# Antibody substitutions against a DUF3820 family protein

The target was a DUF3820 family protein from Bacteroidota.

Target sequence: MHDAPGNKTAMINAPSLPDPSLLQQLVEMKMPFGKYKGTLICDLPTFYLEYFARKGFPAGKMGMLLSTMHEIRQNGLDNLLRPLRKRN

Starting antibody Fv, numbered sequentially along each chain: VH: EVQLVESGGGLVQPGGSLRLSCAASGFTLSSYIMSWVRQAPGKGLEWVSVILANGVTFYADSVKGRFTISRHNSKNTLYLQMNSLRAEDTAVYYCARILSKDEVWGQGTTVTVSS VL: DIVMTQSPSFLSASVGDRVTITCRASQGSSDLFAWYQQKPGKAPKLLIYAASKLASGVPSRFSGSGSGTEFTLTISSLQPEDFATYYCQQLDYSFKWTFGQGTKLEIK

Structure prediction before any mutation:
């Protein structure tokens, strides 16, 4: 059995991981699996994000992105993403 | 009853360190967006830091690299580790549950940075 | 950096008056805009969020409006308990909160 996930650079809540590009990743990265594969994370429907909130978010970076997007949606913060969105 | 109580403030010399604590009761702290906001004597409000429910953090430019927001979920407690303190960090520090129509604020704890 | 400038910095008014406080952002804003009331020795209290939505338990005489770079807080009929300092606040596109410098409202 190796170290737990997030052992080094993948740890959630690590104080040395300020990432102003986190919001940028929400508008650039696409869902890599599931019903909405290929859809931008920021475009995922609310019910799908809520499904992950009930079931559990994946470990690692994808889980961080999905749970961040869920928080943005739940708190009405979608406007934070508007200037970061690209027309493509 | 939903409540936030700050502690850990005090007098410290420039270059020193302090850790502030914010004990939450009546709700699960890690389920909410939590923030530190400060107010220098006779001055306005200044945001310091925020931690999202998923643990992602953001900082004001004035404290980035010197302050660290964190929490201990089983203690239901939010922390602010303040290093390399400067005179301009002198303020009342509030913790708050924000971005809801039912915001909750603590009473504040006073930090004085003085030679 | 975005600077939030409130106008006026100080206001004296009578019970029953209509009072308007304006907040102007130095650059474009997210419309994630709030107004807070703070009385001496107390923590701030949220009045308005998302530019125009009333927070829980806030009297309907308080209202907010605006978009872009200019936002207003209006008290339609000033009451004695409304003397306080008022702050506008914006959540900007870098996930940073910025407060205005405050407006102290005194009752004549």
């Amino acid at each position: 059995m190796h170290d737990a996930p997030g052992n080094k650079t993948a740890m959630i809540n690590a104080p040395s991981l300020p990432d102003p590009s986190l919001l940028q990743q929400l508008v650039e990265m696409k869902m890599p699996f599931g019903k909405y594969k290929g859809t931008l994370i920021c475009d995922l429907p609310t019910f799908y994000l809520e499904y992950f909130a009930r079931k559990g978010f994946p470990a690692g970076k994808m889980g961080m992105l999905l749970s961040t997007m869920h928080e943005i949606r739940q708190n009405g913060l979608d406007n934070l993403l508007r200037p970061l969105r690209k027309r493509n | 009853e939903v409540q936030l109580v700050e502690s850990g403030g005090g007098l410290v010399q420039p270059g020193g360190s302090l850790r502030l604590s914010c004990a939450a009761s009546g709700f699960t702290l890690s389920s909410y967006i939590m923030s530190w906001v400060r107010q220098a004597p006779g001055k306005g409000l200044e945001w310091v830091s925020v931690i999202l429910a998923n643990g992602v953090t953001f900082y004001a430019d004035s404290v980035k690299g010197r302050f660290t927001i964190s929490r201990h979920n089983s203690k239901n407690t939010l922390y602010l580790q303040m290093n390399s303190l400067r005179a301009e960090d002198t303020a009342v520090y509030y913790c708050a549950r924000i971005l809801s129509k039912d915001e909750v604020w603590g009473q504040g704890t006073t930090v004085t940075v003085s030679s | 950096d975005i600077v939030m400038t409130q106008s006026p910095s100080f206001l004296s008014a009578s019970v029953g008056d209509r009072v308007t406080i304006t907040c102007r952002a130095s650059q474009g804003s997210s419309d994630l805009f709030a107004w807070y009331q703070q009385k001496p020795g107390k923590a701030p209290k949220l009045l308005i969020y998302a530019a125009s939505k009333l927070a829980s338990g806030v009297p309907s005489r308080f209202s907010g409006s605006g978009s872009g770079t200019e936002f207003t807080l209006t008290i339609s009929s000033l009451q004695p308990e409304d003397f306080a300092t008022y702050y506008c606040q914006q959540l900007d596109y870098s996930f940073k909160w910025t407060f205005g410098q405050g407006t102290k409202l005194e009752i004549k």

All structures and effects on binding described here were computed, and none was measured in an experiment.

## Heavy-chain Leu52Ser

Heavy-chain Leu52Ser, in CDR-H2, scored far below the starting design, which remained the incumbent. The leucine had only grazed target Thr68 and Glu71, yet with serine the antibody could not be placed reliably. Such slight contacts do not explain the drop, though the leucine's shape may have supported its loop.

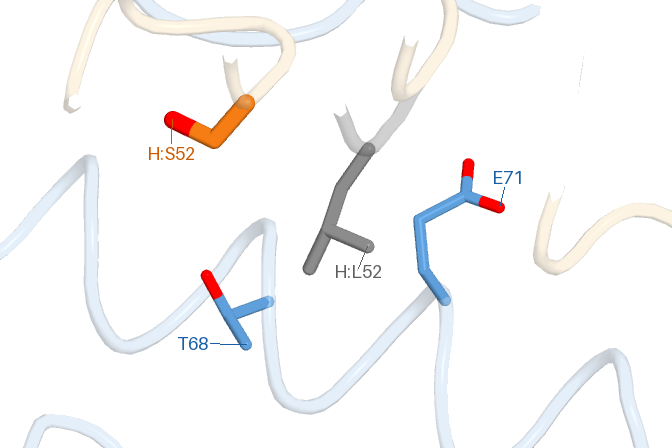
Heavy-chain Leu52Ser, with the old side chain in gray, the new one in orange, and target Thr68 and Glu71 in blue. The close-ups each come from a single predicted structure, whose polar contacts are dashed; only those that persist from model to model count as bonds in the text.

## Heavy-chain Ile33Ala and Ala53Ser; light-chain Asp31Leu and Phe95Leu

Predicted affinity was much lower for this mutant, and its binding mode was uncertain. In the incumbent, light-chain Phe95 had rested against target Leu23, Leu77 and Leu80, and heavy-chain Ala53 had made a backbone hydrogen bond to target Glu71. The other two positions made marginal contact. Removing an aromatic ring from a leucine patch was a plausible cost, but was not tested alone.

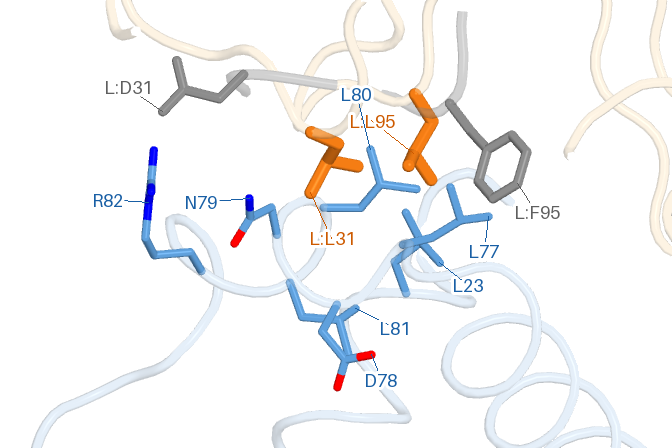
Light-chain Phe95Leu and Asp31Leu, overlaid on the incumbent's pose, with target Leu23, Leu77, Leu80 and Arg82.

## Heavy-chain Leu52Phe, Asn54Phe and Leu99Phe; light-chain Asp31Phe

The mutant with four new phenylalanines badly underperformed the incumbent in silico and yielded no trustworthy complex. Heavy-chain Asn54 had hydrogen-bonded to target Ser67 and Thr68, which a phenyl ring cannot do. Extra bulk could also have contributed, for example where heavy-chain Leu99 had met target Leu77.

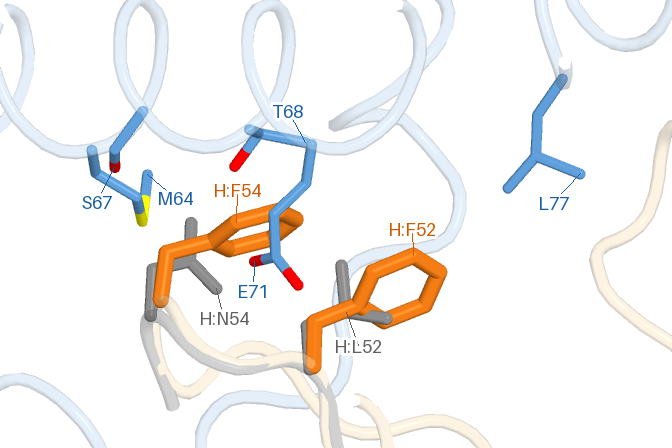
Heavy-chain Asn54Phe and Leu52Phe, overlaid on the incumbent's pose, with target Ser67, Thr68 and Glu71.

## Heavy-chain Asn54Ser

With heavy-chain Asn54Ser alone, the antibody was expected to be a weaker binder than the incumbent. No dependable pose emerged. Serine is polar but shorter than asparagine, so it probably could not reproduce the hydrogen bonds from CDR-H2 to Ser67 and Thr68 on the target helix.

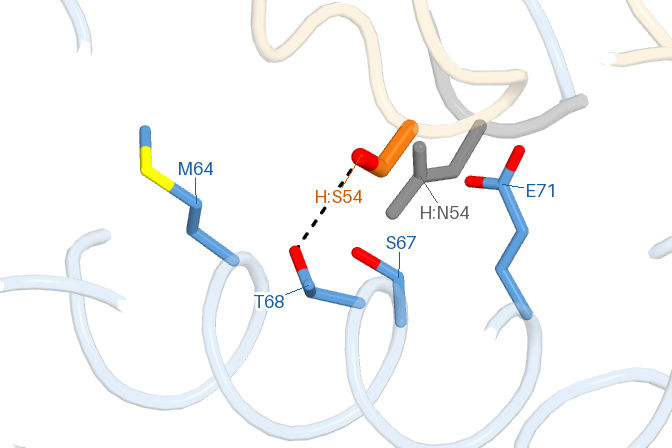
Heavy-chain Asn54Ser beside target Met64, Ser67, Thr68 and Glu71.

## Heavy-chain Leu99Ile; light-chain Tyr93Ser

This pair scored far above the starting design, and the mutant became the incumbent. In CDR-H3, heavy-chain Ile99 kept the leucine's contact with target Leu77 and also reached Asn75. In CDR-L3, light-chain Tyr93 had leaned on target Pro83, whereas serine hydrogen-bonded to the backbone of target Leu80 and touched Leu84. The smaller residue may have let the loop settle closer to the helix, although either substitution could have driven the gain.

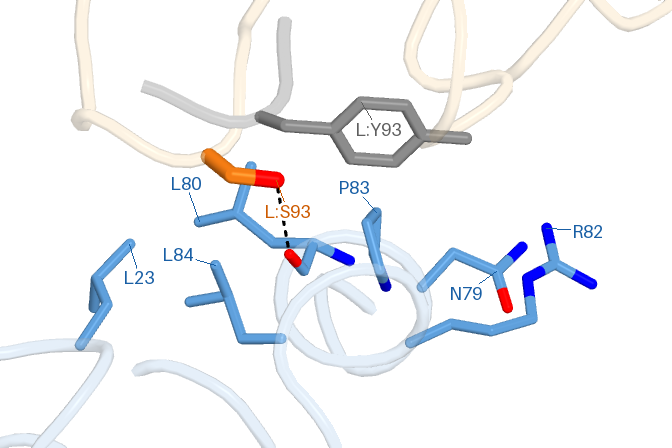
Light-chain Tyr93Ser with target Leu80, Pro83 and Leu84.

## Heavy-chain Asn54Ser in the new background

Repeated on the new incumbent, heavy-chain Asn54Ser gave a much lower predicted affinity. Serine retained the backbone hydrogen bond to target Glu71 but lost the bonds to Ser67 and Thr68. The antibody also shifted, and light-chain Ser93 lost its bond to target Leu80, suggesting that the asparagine helped orient the whole Fv.

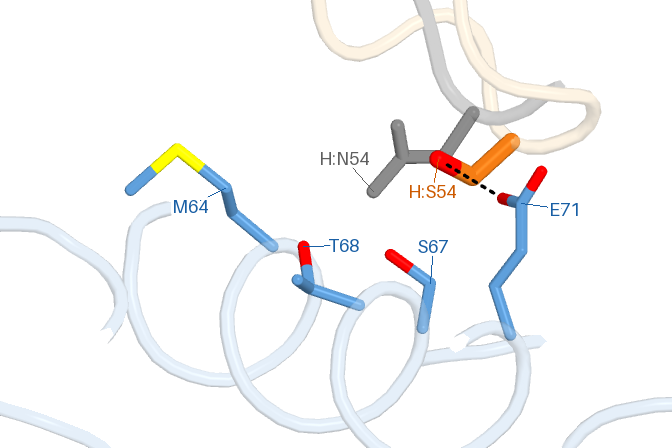
Heavy-chain Asn54Ser with target Ser67, Thr68 and Glu71.

## Light-chain Ser30Leu and Phe95Leu

This double mutant underperformed the incumbent in silico by a wide margin. In CDR-L1, light-chain residue 30 traded contact with target Leu80 for Pro83. Light-chain residue 95 kept target Leu23 but also let go of Leu80, and the pose moved. Poorer coverage of Leu80 was a likely cause, with neither substitution singled out.

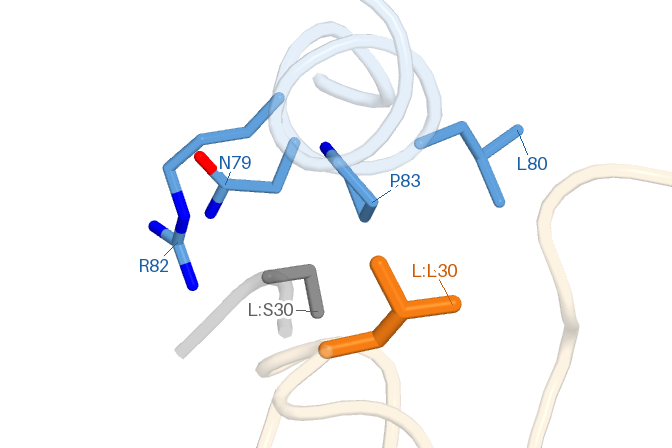
Light-chain Ser30Leu near target Asn79, Leu80, Arg82 and Pro83.

## Light-chain Ser30Thr

Predicted affinity was higher with light-chain Ser30Thr, which was carried forward. Where serine had contacted target Leu80, threonine lay against Asn79, Leu80 and Pro83 and made a backbone hydrogen bond to Asn79. Its extra methyl group apparently added packing while keeping the residue compact.

Nearby, light-chain Ser29 gained a backbone hydrogen bond to target Arg82, and light-chain Leu32 and Leu91 reached target Asn79 and Leu77, respectively. The bond from light-chain Ser93 to target Leu80 disappeared, so it seemed dispensable.

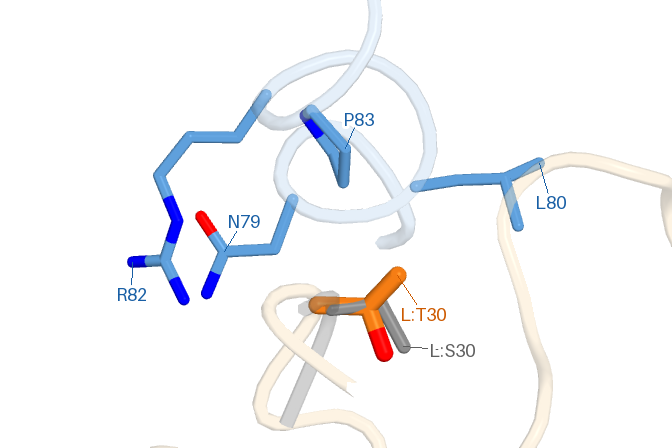
Light-chain Ser30Thr with target Asn79, Leu80, Arg82 and Pro83.

## Heavy-chain Leu52Arg and Asn54Gln; light-chain Ser29Gly and Ser93Asn

This mutant was expected to be a far weaker binder than the incumbent, and its position on the target was unresolved. Glutamine kept the amide of heavy-chain Asn54 but may have overshot target Ser67 and Thr68. Arginine brought no evident rescue, despite the nearby acidic target Glu71. The light-chain serines had both contacted target Pro83, so the cause could have lain in either chain.

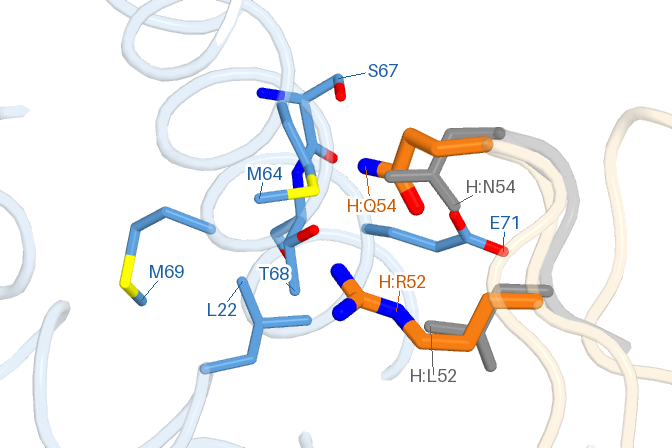
Heavy-chain Asn54Gln and Leu52Arg, overlaid on the incumbent's pose, with target Ser67, Thr68 and Glu71.

## Heavy-chain Leu52Pro and Asn54Phe

Together, these CDR-H2 substitutions scored far below the incumbent. Heavy-chain Pro52 only brushed target Glu71. Heavy-chain Phe54 lay against target Thr68 and Glu71 and kept the backbone bond, but the hydrogen bonds to Ser67 and Thr68 were gone. Heavy-chain Val56 lost target Met64, and light-chain Leu91 lost target Leu77. Neither the ring's contacts nor a new bond from heavy-chain Thr57 to the target Ser16 backbone appeared to compensate.

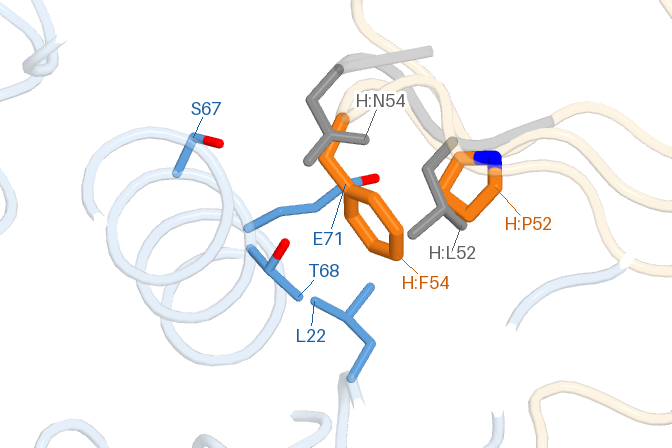
Heavy-chain Asn54Phe and Leu52Pro, with the incumbent overlaid on the new pose, near target Ser67, Thr68 and Glu71.

## Heavy-chain Leu52Asn and Phe58Tyr

Predicted affinity was far lower for this pair, and no reliable complex was obtained. Heavy-chain Leu52 had skimmed target Thr68 and Glu71, and heavy-chain Phe58 had just reached target Leu22. Both substitutions added polarity to CDR-H2, but these faint contacts left the size of the loss unexplained.

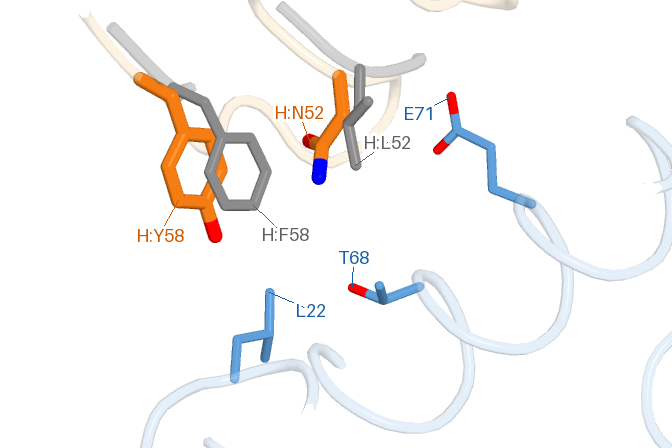
Heavy-chain Phe58Tyr and Leu52Asn, overlaid on the incumbent's pose, with target Leu22, Thr68 and Glu71.

## Light-chain Asp31Tyr and Ser93Lys

In silico, this mutant greatly underperformed the incumbent and had no well-defined placement. Light-chain Asp31 had formed a salt bridge with target Arg82, while light-chain Ser93 had nestled against target Pro83 and Leu84. Tyrosine removed the negative charge, and a long, charged lysine probably suited the nonpolar patch poorly. Their effects could not be separated.

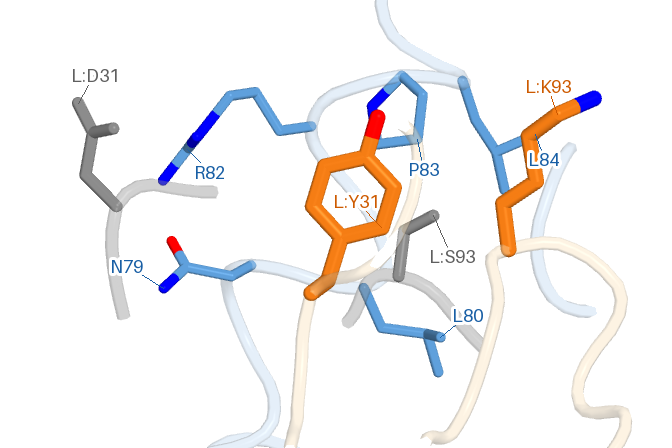
Light-chain Ser93Lys and Asp31Tyr with target Arg82, Pro83 and Leu84.

## Heavy-chain Val56Gly

On its own, heavy-chain Val56Gly scored far below the incumbent. This CDR-H2 valine had sat against target Leu22 and Met64, whereas glycine made no lasting contact. The hydrophobic contact therefore appeared important, though glycine may also have loosened the loop.

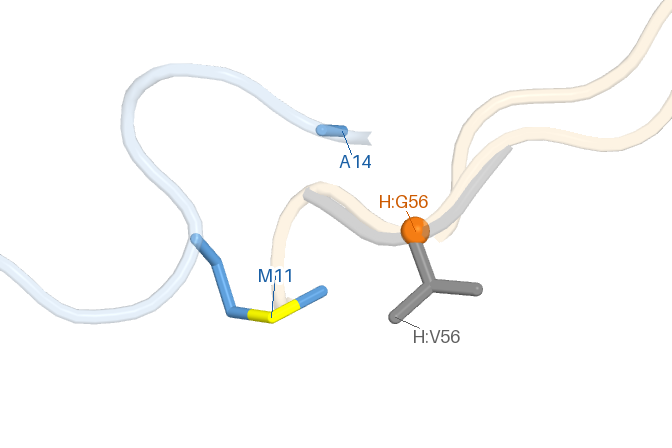
Heavy-chain Val56Gly, with the incumbent overlaid on the new pose, and target Met11 and Ala14.

## Heavy-chain Ile98Lys; light-chain Ser29Gly, Asp31Asn and Trp97Phe

This mutant was expected to be a stronger binder and replaced the incumbent. Light-chain Gly29 kept the backbone hydrogen bond to target Arg82 but gave up the serine's contact with Pro83. At light-chain position 31, the salt bridge to target Arg82 dwindled to a glancing contact. Heavy-chain residue 98 in CDR-H3 and light-chain residue 97 in CDR-L3 had no persistent target contact before or after. The contacts thus did not account for the gain.

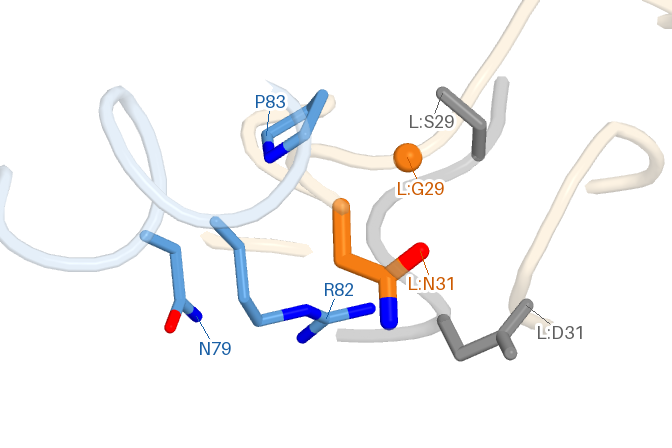
Light-chain Ser29Gly and Asp31Asn with target Asn79, Arg82 and Pro83.

## Light-chain Gly29Phe, Thr30Ser, Asn31Asp and Ser93Tyr

Predicted affinity was much lower than the incumbent's for this combination, which included three reversions. Light-chain Phe29 touched target Pro83 in place of the backbone bond to Arg82. Light-chain Ser30 made only faint contact with target Asn79 and Leu80, and light-chain Tyr93 kept target Leu84 but lost Pro83. Light-chain Asp31 restored the salt bridge to target Arg82, which apparently could not offset a looser fit along the helix.

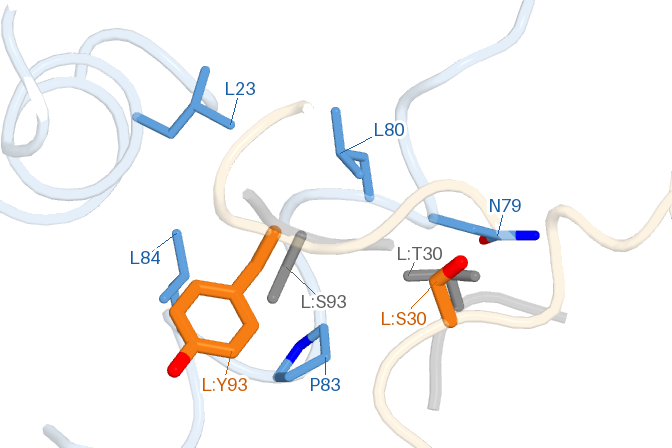
Light-chain Ser93Tyr and Thr30Ser with target Asn79, Leu80, Pro83 and Leu84.

## Heavy-chain Thr28Ile, Asn54Thr and Tyr59Phe; light-chain Phe95Tyr

The mutant scored far below the incumbent and could not be positioned with confidence. Heavy-chain Thr28 and Tyr59 had not engaged the target consistently, making the other substitutions likelier causes. Heavy-chain Thr54 may have lacked the reach to bond with target Ser67 and Thr68, and light-chain Tyr95 added a hydroxyl where phenylalanine had faced target Leu23, Leu77 and Leu80.

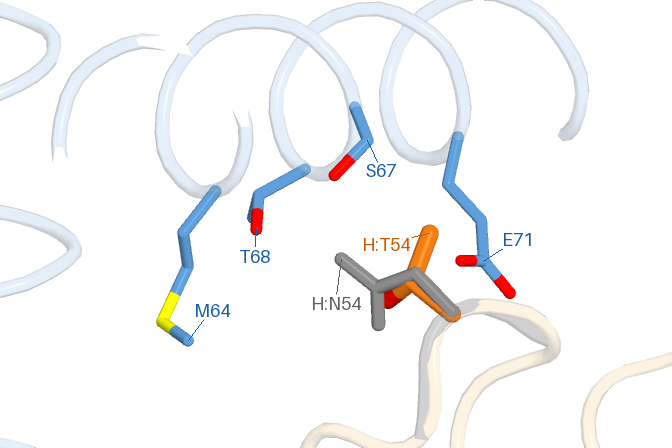
Heavy-chain Asn54Thr, overlaid on the incumbent's pose, with target Ser67, Thr68 and Glu71.

## Heavy-chain Ile99Arg; light-chain Gly29Arg, Asp92Gly and Ser94Arg

These substitutions were expected to make a much weaker binder. Light-chain Arg29 met target Pro83 but lost the backbone bond to Arg82. Contacts stayed slight between heavy-chain residue 99 and target Asn75, and between light-chain residues 92 and 94 and the target's Leu80 and Leu23 region. Heavy-chain Phe58 gained contact with target Leu23, and heavy-chain Ser100 bonded to the target Asn75 backbone. The lost bond, or added positive charge near target Arg82, may have outweighed those gains.

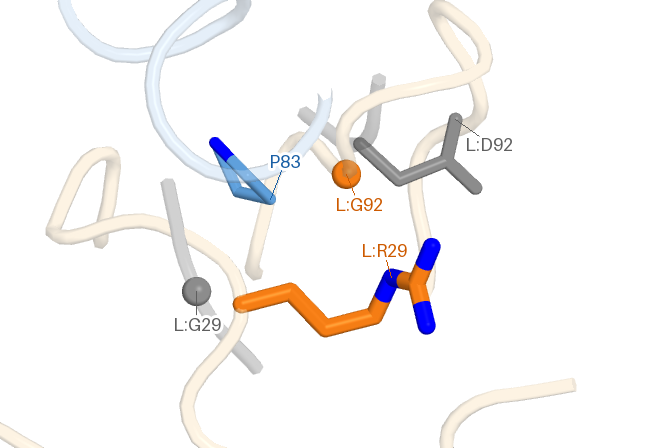
Light-chain Gly29Arg and Asp92Gly with target Pro83.

## Heavy-chain Ala53Leu, Phe58Ile and Tyr59Ile; light-chain Gly29Arg

This mutant sharply underperformed the incumbent in silico. Heavy-chain Leu53 kept the backbone bond to target Glu71 and added packing there, while heavy-chain positions 58 and 59 still lacked stable contacts. Light-chain Arg29 again lost the bond to target Arg82, this time only grazing Pro83. The pose shifted, perhaps to accommodate the bulkier residues, and light-chain Ser93 regained its bond to the target Leu80 backbone without rescuing the mutant.

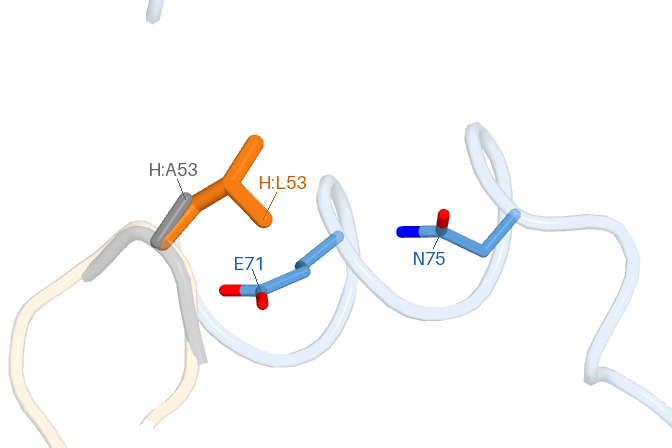
Heavy-chain Ala53Leu beside target Glu71 and Asn75.

## The resulting design

The best design overall carried heavy-chain Ile98Lys and Leu99Ile with light-chain Ser29Gly, Ser30Thr, Asp31Asn, Tyr93Ser and Trp97Phe. Its predicted affinity was far higher than that of the starting design, and its interface was modeled with confidence.

Final sequence: VH: EVQLVESGGGLVQPGGSLRLSCAASGFTLSSYIMSWVRQAPGKGLEWVSVILANGVTFYADSVKGRFTISRHNSKNTLYLQMNSLRAEDTAVYYCARKISKDEVWGQGTTVTVSS VL: DIVMTQSPSFLSASVGDRVTITCRASQGGTNLFAWYQQKPGKAPKLLIYAASKLASGVPSRFSGSGSGTEFTLTISSLQPEDFATYYCQQLDSSFKFTFGQGTKLEIK

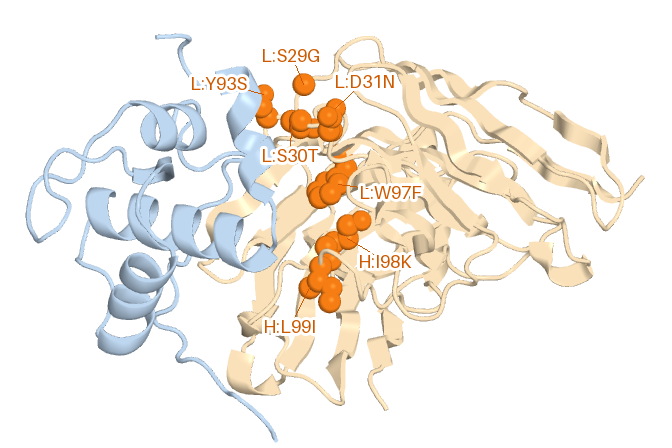
The whole final complex, with the target in pale blue, the antibody in pale orange, and side chains that differ from the start as orange spheres.

## What the predictions favored

On the heavy chain, the predictions favored leaving CDR-H2 intact. The amide of Asn54 suited target Ser67 and Thr68, positions 53 and 54 made backbone bonds to target Glu71, and hydrophobic Val56 covered target Leu22 and Met64. Aliphatic heavy-chain Ile33 and Leu52 also lay against target Glu71. Every mutant altering heavy-chain 52, 54 or 56 scored lower, including a single substitution at each.

On the light chain, they favored hydrophobic Leu32, Leu91 and Phe95 around target Leu77 and Leu80, with the aromatic ring also reaching target Leu23. Compact residues bordered this core: light-chain Thr30 against target Asn79, Leu80 and Pro83, light-chain Ser93 against target Pro83 and Leu84, and glycine or serine at light-chain 29 for the backbone bond to target Arg82. Of the retained substitutions, only light-chain Ser30Thr was tested alone.

The predictions argued against large residues at light-chain 29, 30 and 93, replacement of light-chain Phe95, and adding several arginines or phenylalanines at once, although that evidence came from combined substitutions. The salt bridge to target Arg82 appeared optional, and a new hydrogen bond elsewhere did not make up for disturbing the close fit along the target's helices.